Fitting an antibody to a mycobacterial PknH-like domain

The starting design is an antibody Fv that sits against a helix and the neighboring loops and strands of a PknH-like extracellular domain-containing protein from Mycobacterium.

Target: MASEPGDNNDHWVNQAVVSFPSAAKASSFVETTAGKWKNCAGKTVTVTNKSKTYRWTFAQVVGSPPRITMLETQEGAEGWECQRAMSVANNVIVDINSCGYHITDQGGALVDKIHKETKY

Starting design: VH: EVQLVESGGGLVQPGGSLRLSCAASGFNIKYPYIHWVRQAPGKGLEWVAYIFPDLDLSDYADSVKGRFTISADTSKNTAYLQMNSLRAEDTAVYYCARDMERKNGVPYYALGYWGQGTLVTVSS VL: DIQMTQSPSSLSASVGDRVTITCRASQDGYGFLAWYQQKPGKAPKLLIYSVSNLQSGVPSRFSGSGSGTDFTLTISSLQPEDFATYYCQQYYYSPYTFGQGTKVEIK

A model of the two together, with the target as the first chain:
């Protein structure tokens, strides 16, 4: 679910680092996730959160397992966008959602940096 | 129109230092990736470094790591390459380049915009 | 690091010839592959990004193909302005390495 603008924030980032029991299970998760993201690609989805309704348009998935990104644009929000990025190395998945008004590749850049810094 | 103009090249002795500038116009340097790519005389292209100014993220080729520092001053819309401990093999034309920046959901691109280059000669 | 190997390192061809240049990556770059053209004394020019997408303003005689680790740039009918050096580049992981180049010369 994509983030919405805050009153005082130009940027919003959510980071998750998840370890799996095996590399195979982590890789399978990213494969399944890529499929789910591809089903949303090109579509506009209505999301209801706490009595507010938001419409999000999903771009095409960029890349393929083990590293995927997808841009989400909020309708009527003056260019508020989120880049979702997910990457797996060994049994560890890094999952980033980076939102703001000038999103280019902030999610992808963070995923790459985190993997490099946590070199296994 | 997008423009990148490199400056600061010249002749320098081995062990010396030099700072290159990449002045950008037609876009805000904060949001794309900015790269330095060099080419030794008669040789191929070698990627040197990038910066992603919005997040202050950077990375370097192994051949320059620890000696070169890439930076950006977003208030001047300019990127820099500080080159220390220069060696003869650093002799090259240095290009500043920008990715195409996404427009249709593609988060990063090949190098769609290039400056004219500035020559650095390291010679005793 | 991903190593990029181009073949051939040079070739001679005549106007009208079909030219193919190959690029091999040491590991899969997942479609983050570009081709550049460079003429003497000039900055490189982006021709193709994401394996097969033509950059705006690039003639349709240029095409890119490939997958995995093997990629090809094709010029379907060589023109006088196409005599240049061509580089492939992966941009999946830094360092964003280039191939060593392929010089296309007049026969």
């Amino acid at each position: 679910m994509a983030s919405e603008p805050g009153d005082n924030n130009d940027h919003w980032v959510n980071q998750a680092v998840v370890s799996f029991p095996s590399a195979a299970k982590a890789s399978s998760f990213v494969e399944t996730t890529a499929g789910k993201w591809k089903n949303c690609a090109g579509k506009t989805v209505t999301v209801t959160n706490k009595s507010k309704t938001y419409r999000w348009t999903f771009a095409q998935v960029v890349g393929s397992p083990p590293r995927i990104t997808m841009l989400e644009t909020q309708e009527g929000a003056e260019g508020w966008e989120c880049q979702r990025a997910m990457s797996v190395a060994n049994n560890v998945i890094v999952d980033i959602n980076s939102c703001g008004y000038h999103i280019t590749d902030q999610g992808g850049a963070l995923v790459d940096k985190i993997h490099k810094e946590t070199k296994y | 129109e997008v423009q990148l103009v490199e400056s600061g090249g010249g002749l320098v002795q081995p062990g010396g230092s030099l700072r290159l500038s990449c002045a950008a116009s037609g876009f805000n340097i904060k949001y794309p990736y900015i790269h330095w790519v060099r080419q030794a005389p008669g040789k191929g292209l070698e990627w040197v470094a990038y910066i992603f100014p919005d997040l202050d993220l950077s990375d370097y080729a192994d051949s320059v790591k620890g000696r070169f520092t890439i930076s950006a001053d977003t208030s001047k819309n300019t990127a820099y390459l500080q080159m220390n401990s220069l060696r003869a093999e650093d002799t090259a034309v240095y290009y500043c380049a920008r990715d195409m920046e996404r427009k249709n959901g593609v988060p990063y691109y090949a190098l769609g915009y290039w400056g004219q280059g500035t020559l650095v000669t390291v010679s005793s | 690091d991903i190593q990029m190997t181009q073949s051939p390192s040079s070739l001679s061809a005549s106007v009208g010839d079909r030219v193919t240049i190959t690029c091999r990556a040491s590991q899969d770059g997942y479609g983050f592959l570009a081709w550049y053209q460079q003429k003497p004394g000039k900055a490189p020019k982006l021709l193709i990004y994401s394996v097969s997408n033509l950059q705006s303003g690039v003639p349709s005689r240029f095409s890119g193909s490939g997958s995995g680790t093997d990629f090809t740039l094709t010029i379907s009918s060589l023109q006088p302005e196409d005599f240049a050096t061509y580089y492939c580049q992966q941009y999946y992981y830094s360092p964003y390495t280039f191939g060593q180049g392929t010089k296309v010369e007049i026969k």

Heavy Tyr31, Tyr33, Phe52, Leu55 and Leu57 line the target from His102 to Lys113. Heavy Arg102 and Asp59 form salt bridges with target Glu81 and Lys116, while the light chain reaches target Pro66, Arg67 and Lys116.

All structures and binding outcomes here come from computation, not measurement. Numbering is sequential along each chain, and the parent is the best design so far.

1. Q: Is binding likely to be reinforced by serine in place of heavy Tyr33 and lysine in place of light Tyr92? The first tyrosine hydrogen-bonds to target Asp105; the second rests against target Arg67. A: No, it is likely undermined severely. The pose shifts, serine loses the Asp105 contact, and lysine puts positive charge beside Arg67. Either could contribute.

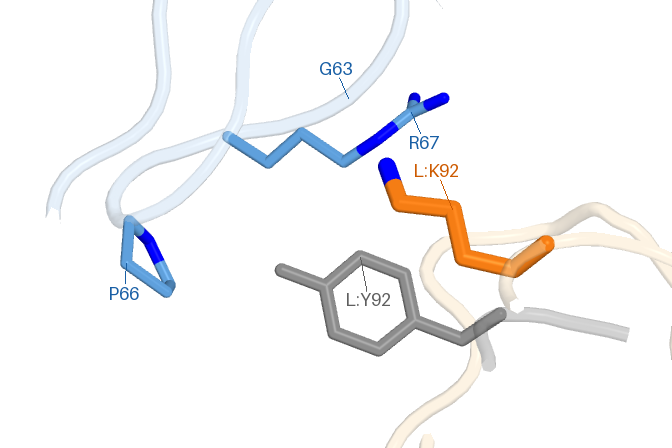
Lysine (orange) in place of light Tyr92 (gray), with target Gly63, Pro66 and Arg67 (blue). The close-ups each come from a single predicted structure, whose polar contacts are dashed; a bond that most other predictions lack is treated as absent in the text.

2. Q: With asparagine in place of heavy Tyr109, which has no lasting target contact, how does binding compare with the parent's? A: It is predicted to be better, and this design becomes the parent. Asparagine only grazes target Asp105, but heavy Val106 now meets target Gln60 and light Phe32 meets target Arg67. Removing the ring may let nearby loops settle.

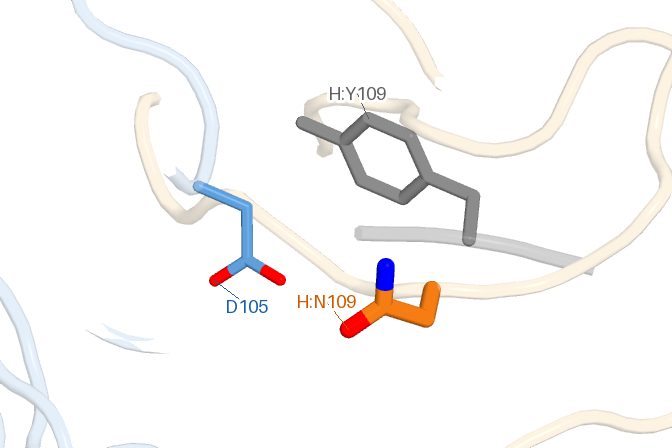
Asparagine in place of heavy Tyr109, with target Asp105.

3. Q: Can I order phenylalanine in place of heavy Tyr33, the hydrogen-bond partner of target Asp105, without losing binding? A: Yes, predicted binding holds steady, and the parent stays. In a shifted pose, the ring contacts target Asp105, Gln106 and Ala109 without the hydrogen bond, suggesting that the hydroxyl is dispensable.

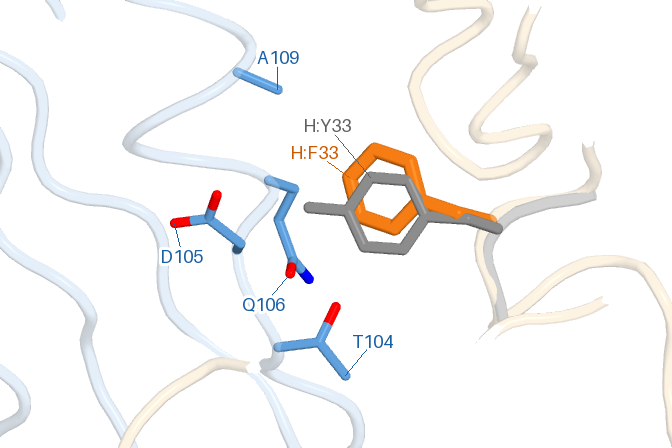
Phenylalanine in place of heavy Tyr33, with the parent overlaid on the new pose beside target Asp105, Gln106 and Ala109.

4. Q: Can you tell me whether methionine in place of heavy Leu55 and threonine in place of light Tyr30 damage the interface? The leucine touches target Gln106 and Leu110, the tyrosine target Pro66. A: Yes, binding likely suffers. Methionine keeps both contacts, while threonine only brushes target Gly63 and Ser64. Losing the ring against proline is a plausible cause, though neither replacement is tested alone.

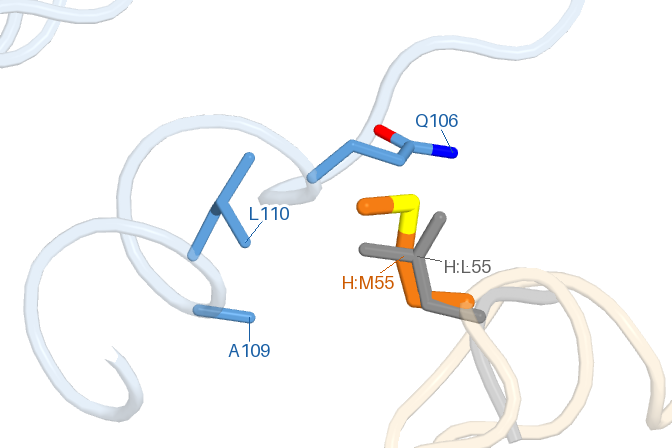
Methionine in place of heavy Leu55, with target Gln106, Ala109 and Leu110.

5. Q: Is association disrupted by alanine in place of heavy Tyr31, lysine in place of heavy Tyr33 and phenylalanine in place of light Tyr92? These tyrosines lie against target His102, Asp105 and Arg67, respectively. A: Yes, predicted association is badly disrupted. Phenylalanine retains Arg67, and alanine keeps a backbone hydrogen bond to target Thr104 but loses His102. Lysine forms a salt bridge with Asp105, which apparently cannot make up for two missing rings.

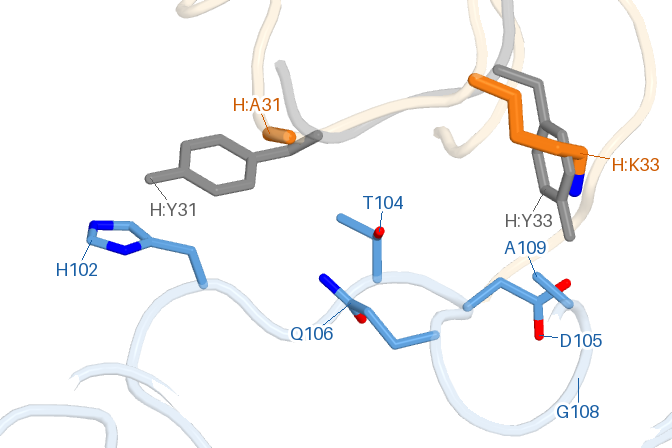
Alanine and lysine in place of heavy Tyr31 and Tyr33, with target His102, Thr104 and Asp105.

6. Q: With leucine in place of heavy Tyr33, which sits on target Asp105, would the binder hold on more firmly? A: No, it is expected to hold less firmly. Leucine finds no stable contact, and the pose moves. Since phenylalanine is tolerated, this position seems to need a flat aromatic ring, beyond mere hydrophobicity.

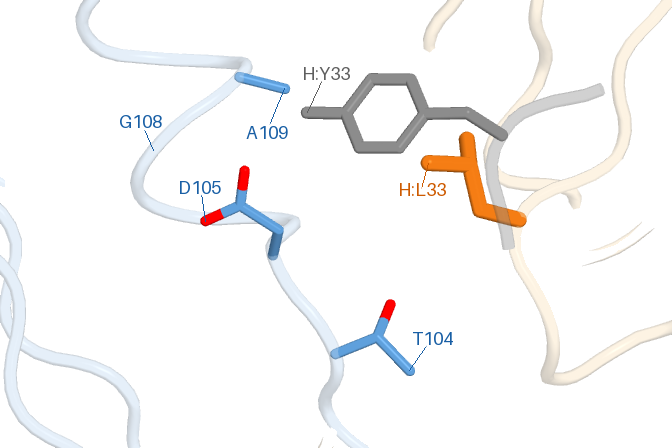
Leucine in place of heavy Tyr33, with target Thr104, Asp105 and Ala109.

7. Q: Is the interaction likely to be reinforced by proline in place of heavy Arg102, aspartate in place of heavy Asn109 and arginine in place of light Tyr93? Arg102 bonds to target Glu81 and the backbone of target Ile103, Asn109 grazes target Asp105, and Tyr93 has no regular partner. A: No, it is likely undermined severely. No reliable pose emerges, so contacts cannot explain the result. Chemically, proline cannot reproduce arginine's bonds, and aspartate might repel Asp105.

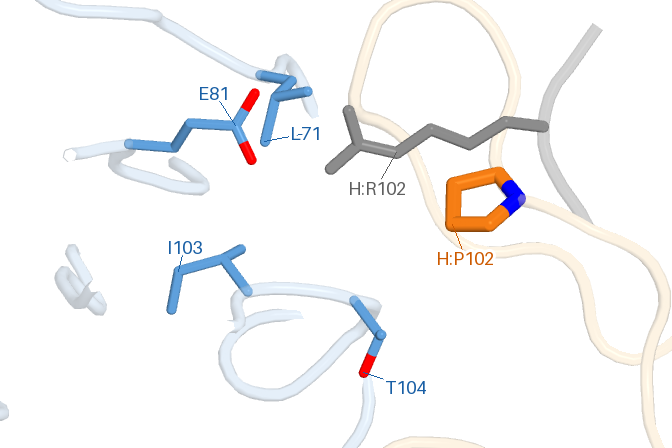
Proline in place of heavy Arg102, overlaid on the parent's pose with target Leu71, Glu81 and Ile103.

8. Q: How does binding compare with asparagine in place of heavy Asp99 and tyrosine in place of light Ser94? The aspartate has no lasting target contact; the serine hydrogen-bonds to target Lys116. A: Predicted binding is better, making this the parent. Tyr94 bonds to Lys116 through its backbone, while Asn99 still lacks a partner. Heavy Tyr33, Leu57 and Ser58 gain contacts along the target helix, so the benefit may be indirect, from either replacement or both.

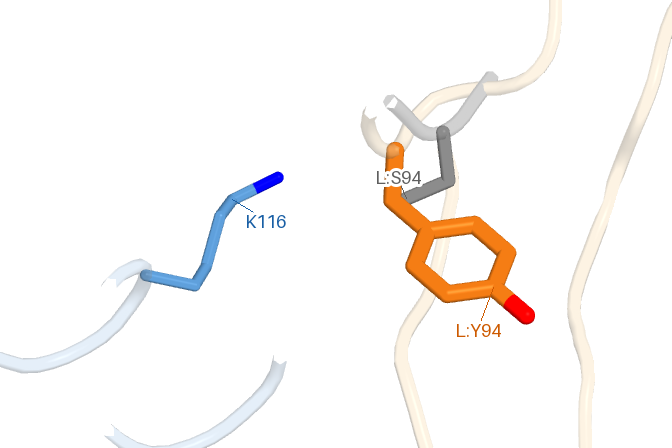
Tyrosine in place of light Ser94, with target Lys116.

9. Q: Can I order leucine in place of heavy Phe52, isoleucine in place of heavy Pro107 and lysine in place of light Tyr91 without losing binding? Phe52 touches target Gln106 and Ala109, Pro107 touches target Asp105, and Tyr91 has no stable contact. A: No, binding likely drops. Isoleucine reaches more of the target, and lysine pairs with target Asp112 near target Arg67, but leucine loses Ala109. Giving up aromatic packing or proline's rigidity may outweigh the gains.

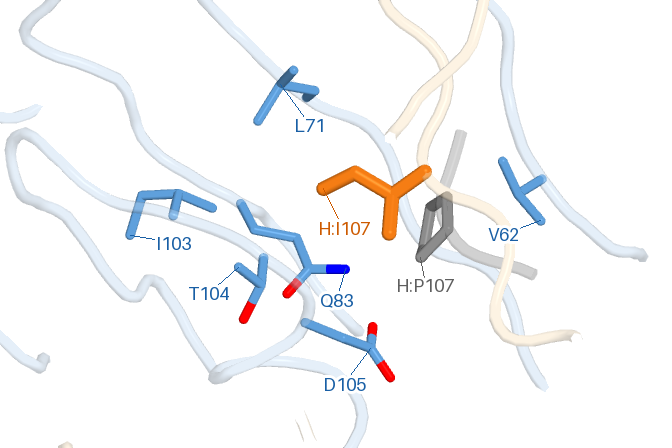
Isoleucine in place of heavy Pro107, with target Leu71, Gln83, Thr104 and Asp105.

10. Q: Is the interface damaged by lysine in place of light Tyr91, serine in place of light Tyr94 and glutamate in place of light Pro95? Tyr91 lacks a partner, Tyr94's backbone bonds to target Lys116, and Pro95 skims that lysine. A: No, binding likely benefits, and all three carry forward. Ser94 makes only faint contacts and Glu95 none that last. Lys91 again forms a salt bridge with target Asp112 despite nearby target Arg67. That pairing may help, but it is never isolated.

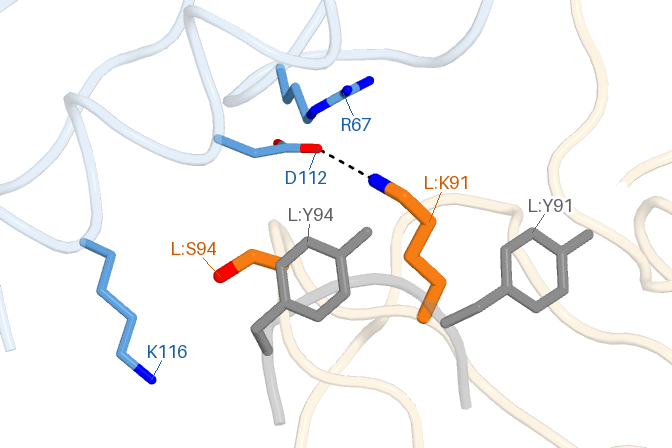
Lysine and serine in place of light Tyr91 and Tyr94, with target Arg67, Asp112 and Lys116.

11. Q: Do tyrosine in place of heavy Asp59 and tryptophan in place of light Tyr93 disrupt association? Asp59 pairs with target Lys116, and Tyr93 now touches target Arg67, Asp112 and His115. A: No, modelled association is about the same, and the parent stays. Tyr59 lies against target Lys113 and Lys116, and Trp93 against target Pro66, Arg67, Ser87 and His115. Added packing may offset the lost salt bridge.

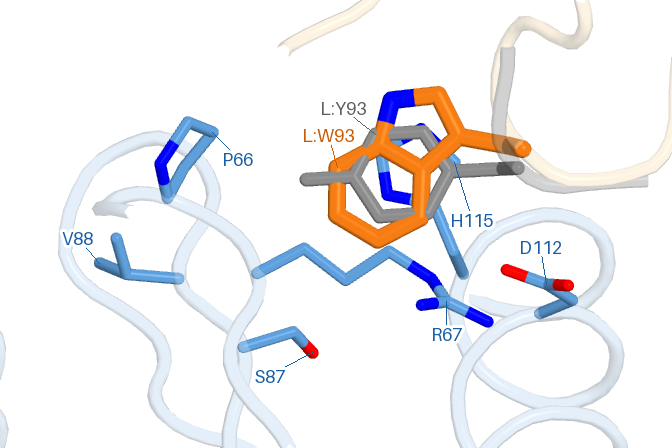
Tryptophan in place of light Tyr93, with target Pro66, Arg67, Ser87 and His115.

12. Q: With aspartate in place of light Phe32, which leans on target Arg67, would the binder hold on more firmly? A: No, its predicted hold is about as firm as before, so the parent stays. Aspartate forms no lasting contact despite Arg67's opposite charge, and the lost ring apparently contributes little.

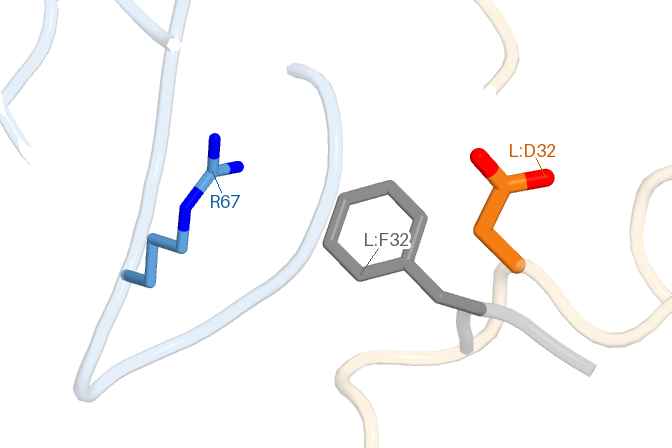
Aspartate in place of light Phe32, with target Arg67.

13. Q: Is binding likely to be reinforced by tryptophans in place of heavy Leu57 and Asp59? The leucine touches target Ala109, Leu110 and Lys113; the aspartate pairs with target Lys116. A: No, it is likely undermined. Trp57 trades Ala109 and Leu110 for target Lys116 and Glu117, and Trp59 meets Lys116 without a salt bridge. Two large rings may fit this helix poorly.

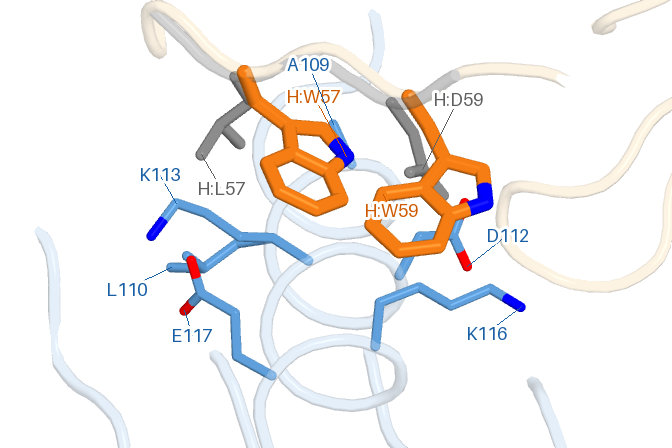
Tryptophans in place of heavy Leu57 and Asp59, with target Ala109, Leu110, Lys113, Lys116 and Glu117.

14. Q: With asparagine in place of light Tyr93 and phenylalanine in place of light Ser94, how does the design compare with the parent? Tyr93 covers target Arg67, Asp112 and His115, while Ser94 skims target Asp112 and Lys116. A: It is predicted to bind worse. Phenylalanine rests on Lys116, but asparagine only grazes Asp112, suggesting that a ring at 94 cannot substitute for one at 93.

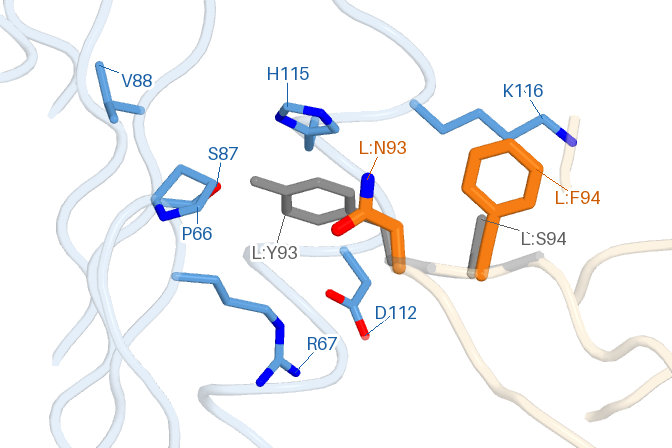
Asparagine and phenylalanine in place of light Tyr93 and Ser94, with target Arg67, Asp112, His115 and Lys116.

Design 10 is the best overall, with a confidently modelled interface and far better predicted binding than the start. It carries heavy Asn99 and Asn109 and light Lys91 and Glu95.

Final design: VH: EVQLVESGGGLVQPGGSLRLSCAASGFNIKYPYIHWVRQAPGKGLEWVAYIFPDLDLSDYADSVKGRFTISADTSKNTAYLQMNSLRAEDTAVYYCARNMERKNGVPYNALGYWGQGTLVTVSS VL: DIQMTQSPSSLSASVGDRVTITCRASQDGYGFLAWYQQKPGKAPKLLIYSVSNLQSGVPSRFSGSGSGTDFTLTISSLQPEDFATYYCQQKYYSEYTFGQGTKVEIK

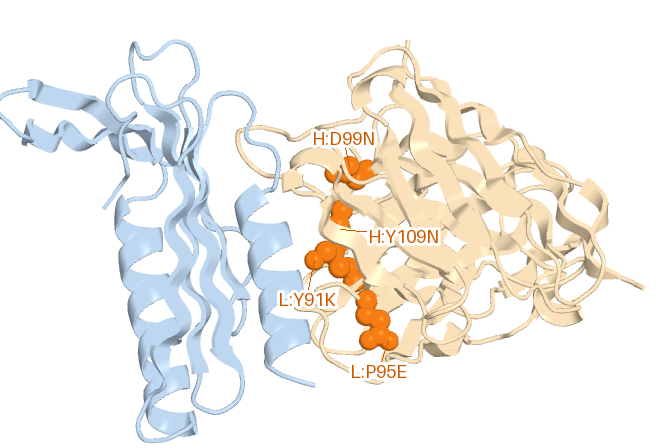
The final complex, with the target pale blue, the binder pale orange and side chains that differ from the start as orange spheres.

The predictions favor an aromatic ring at heavy 33 against target Asp105, where phenylalanine serves but leucine falls short. Combined replacements suggest, less directly, keeping rings at heavy 31 and 52 and light 30 and 93, along with leucines at heavy 55 and 57 on the target helix. The favored interface also pairs heavy Arg102 with target Glu81, light Lys91 with target Asp112, and the more replaceable heavy Asp59 with target Lys116. At heavy 109, a small neutral asparagine is preferred to tyrosine. The predictions discourage trading those rings for small or charged side chains, crowding the helix with paired tryptophans, and combinations that remove heavy Arg102.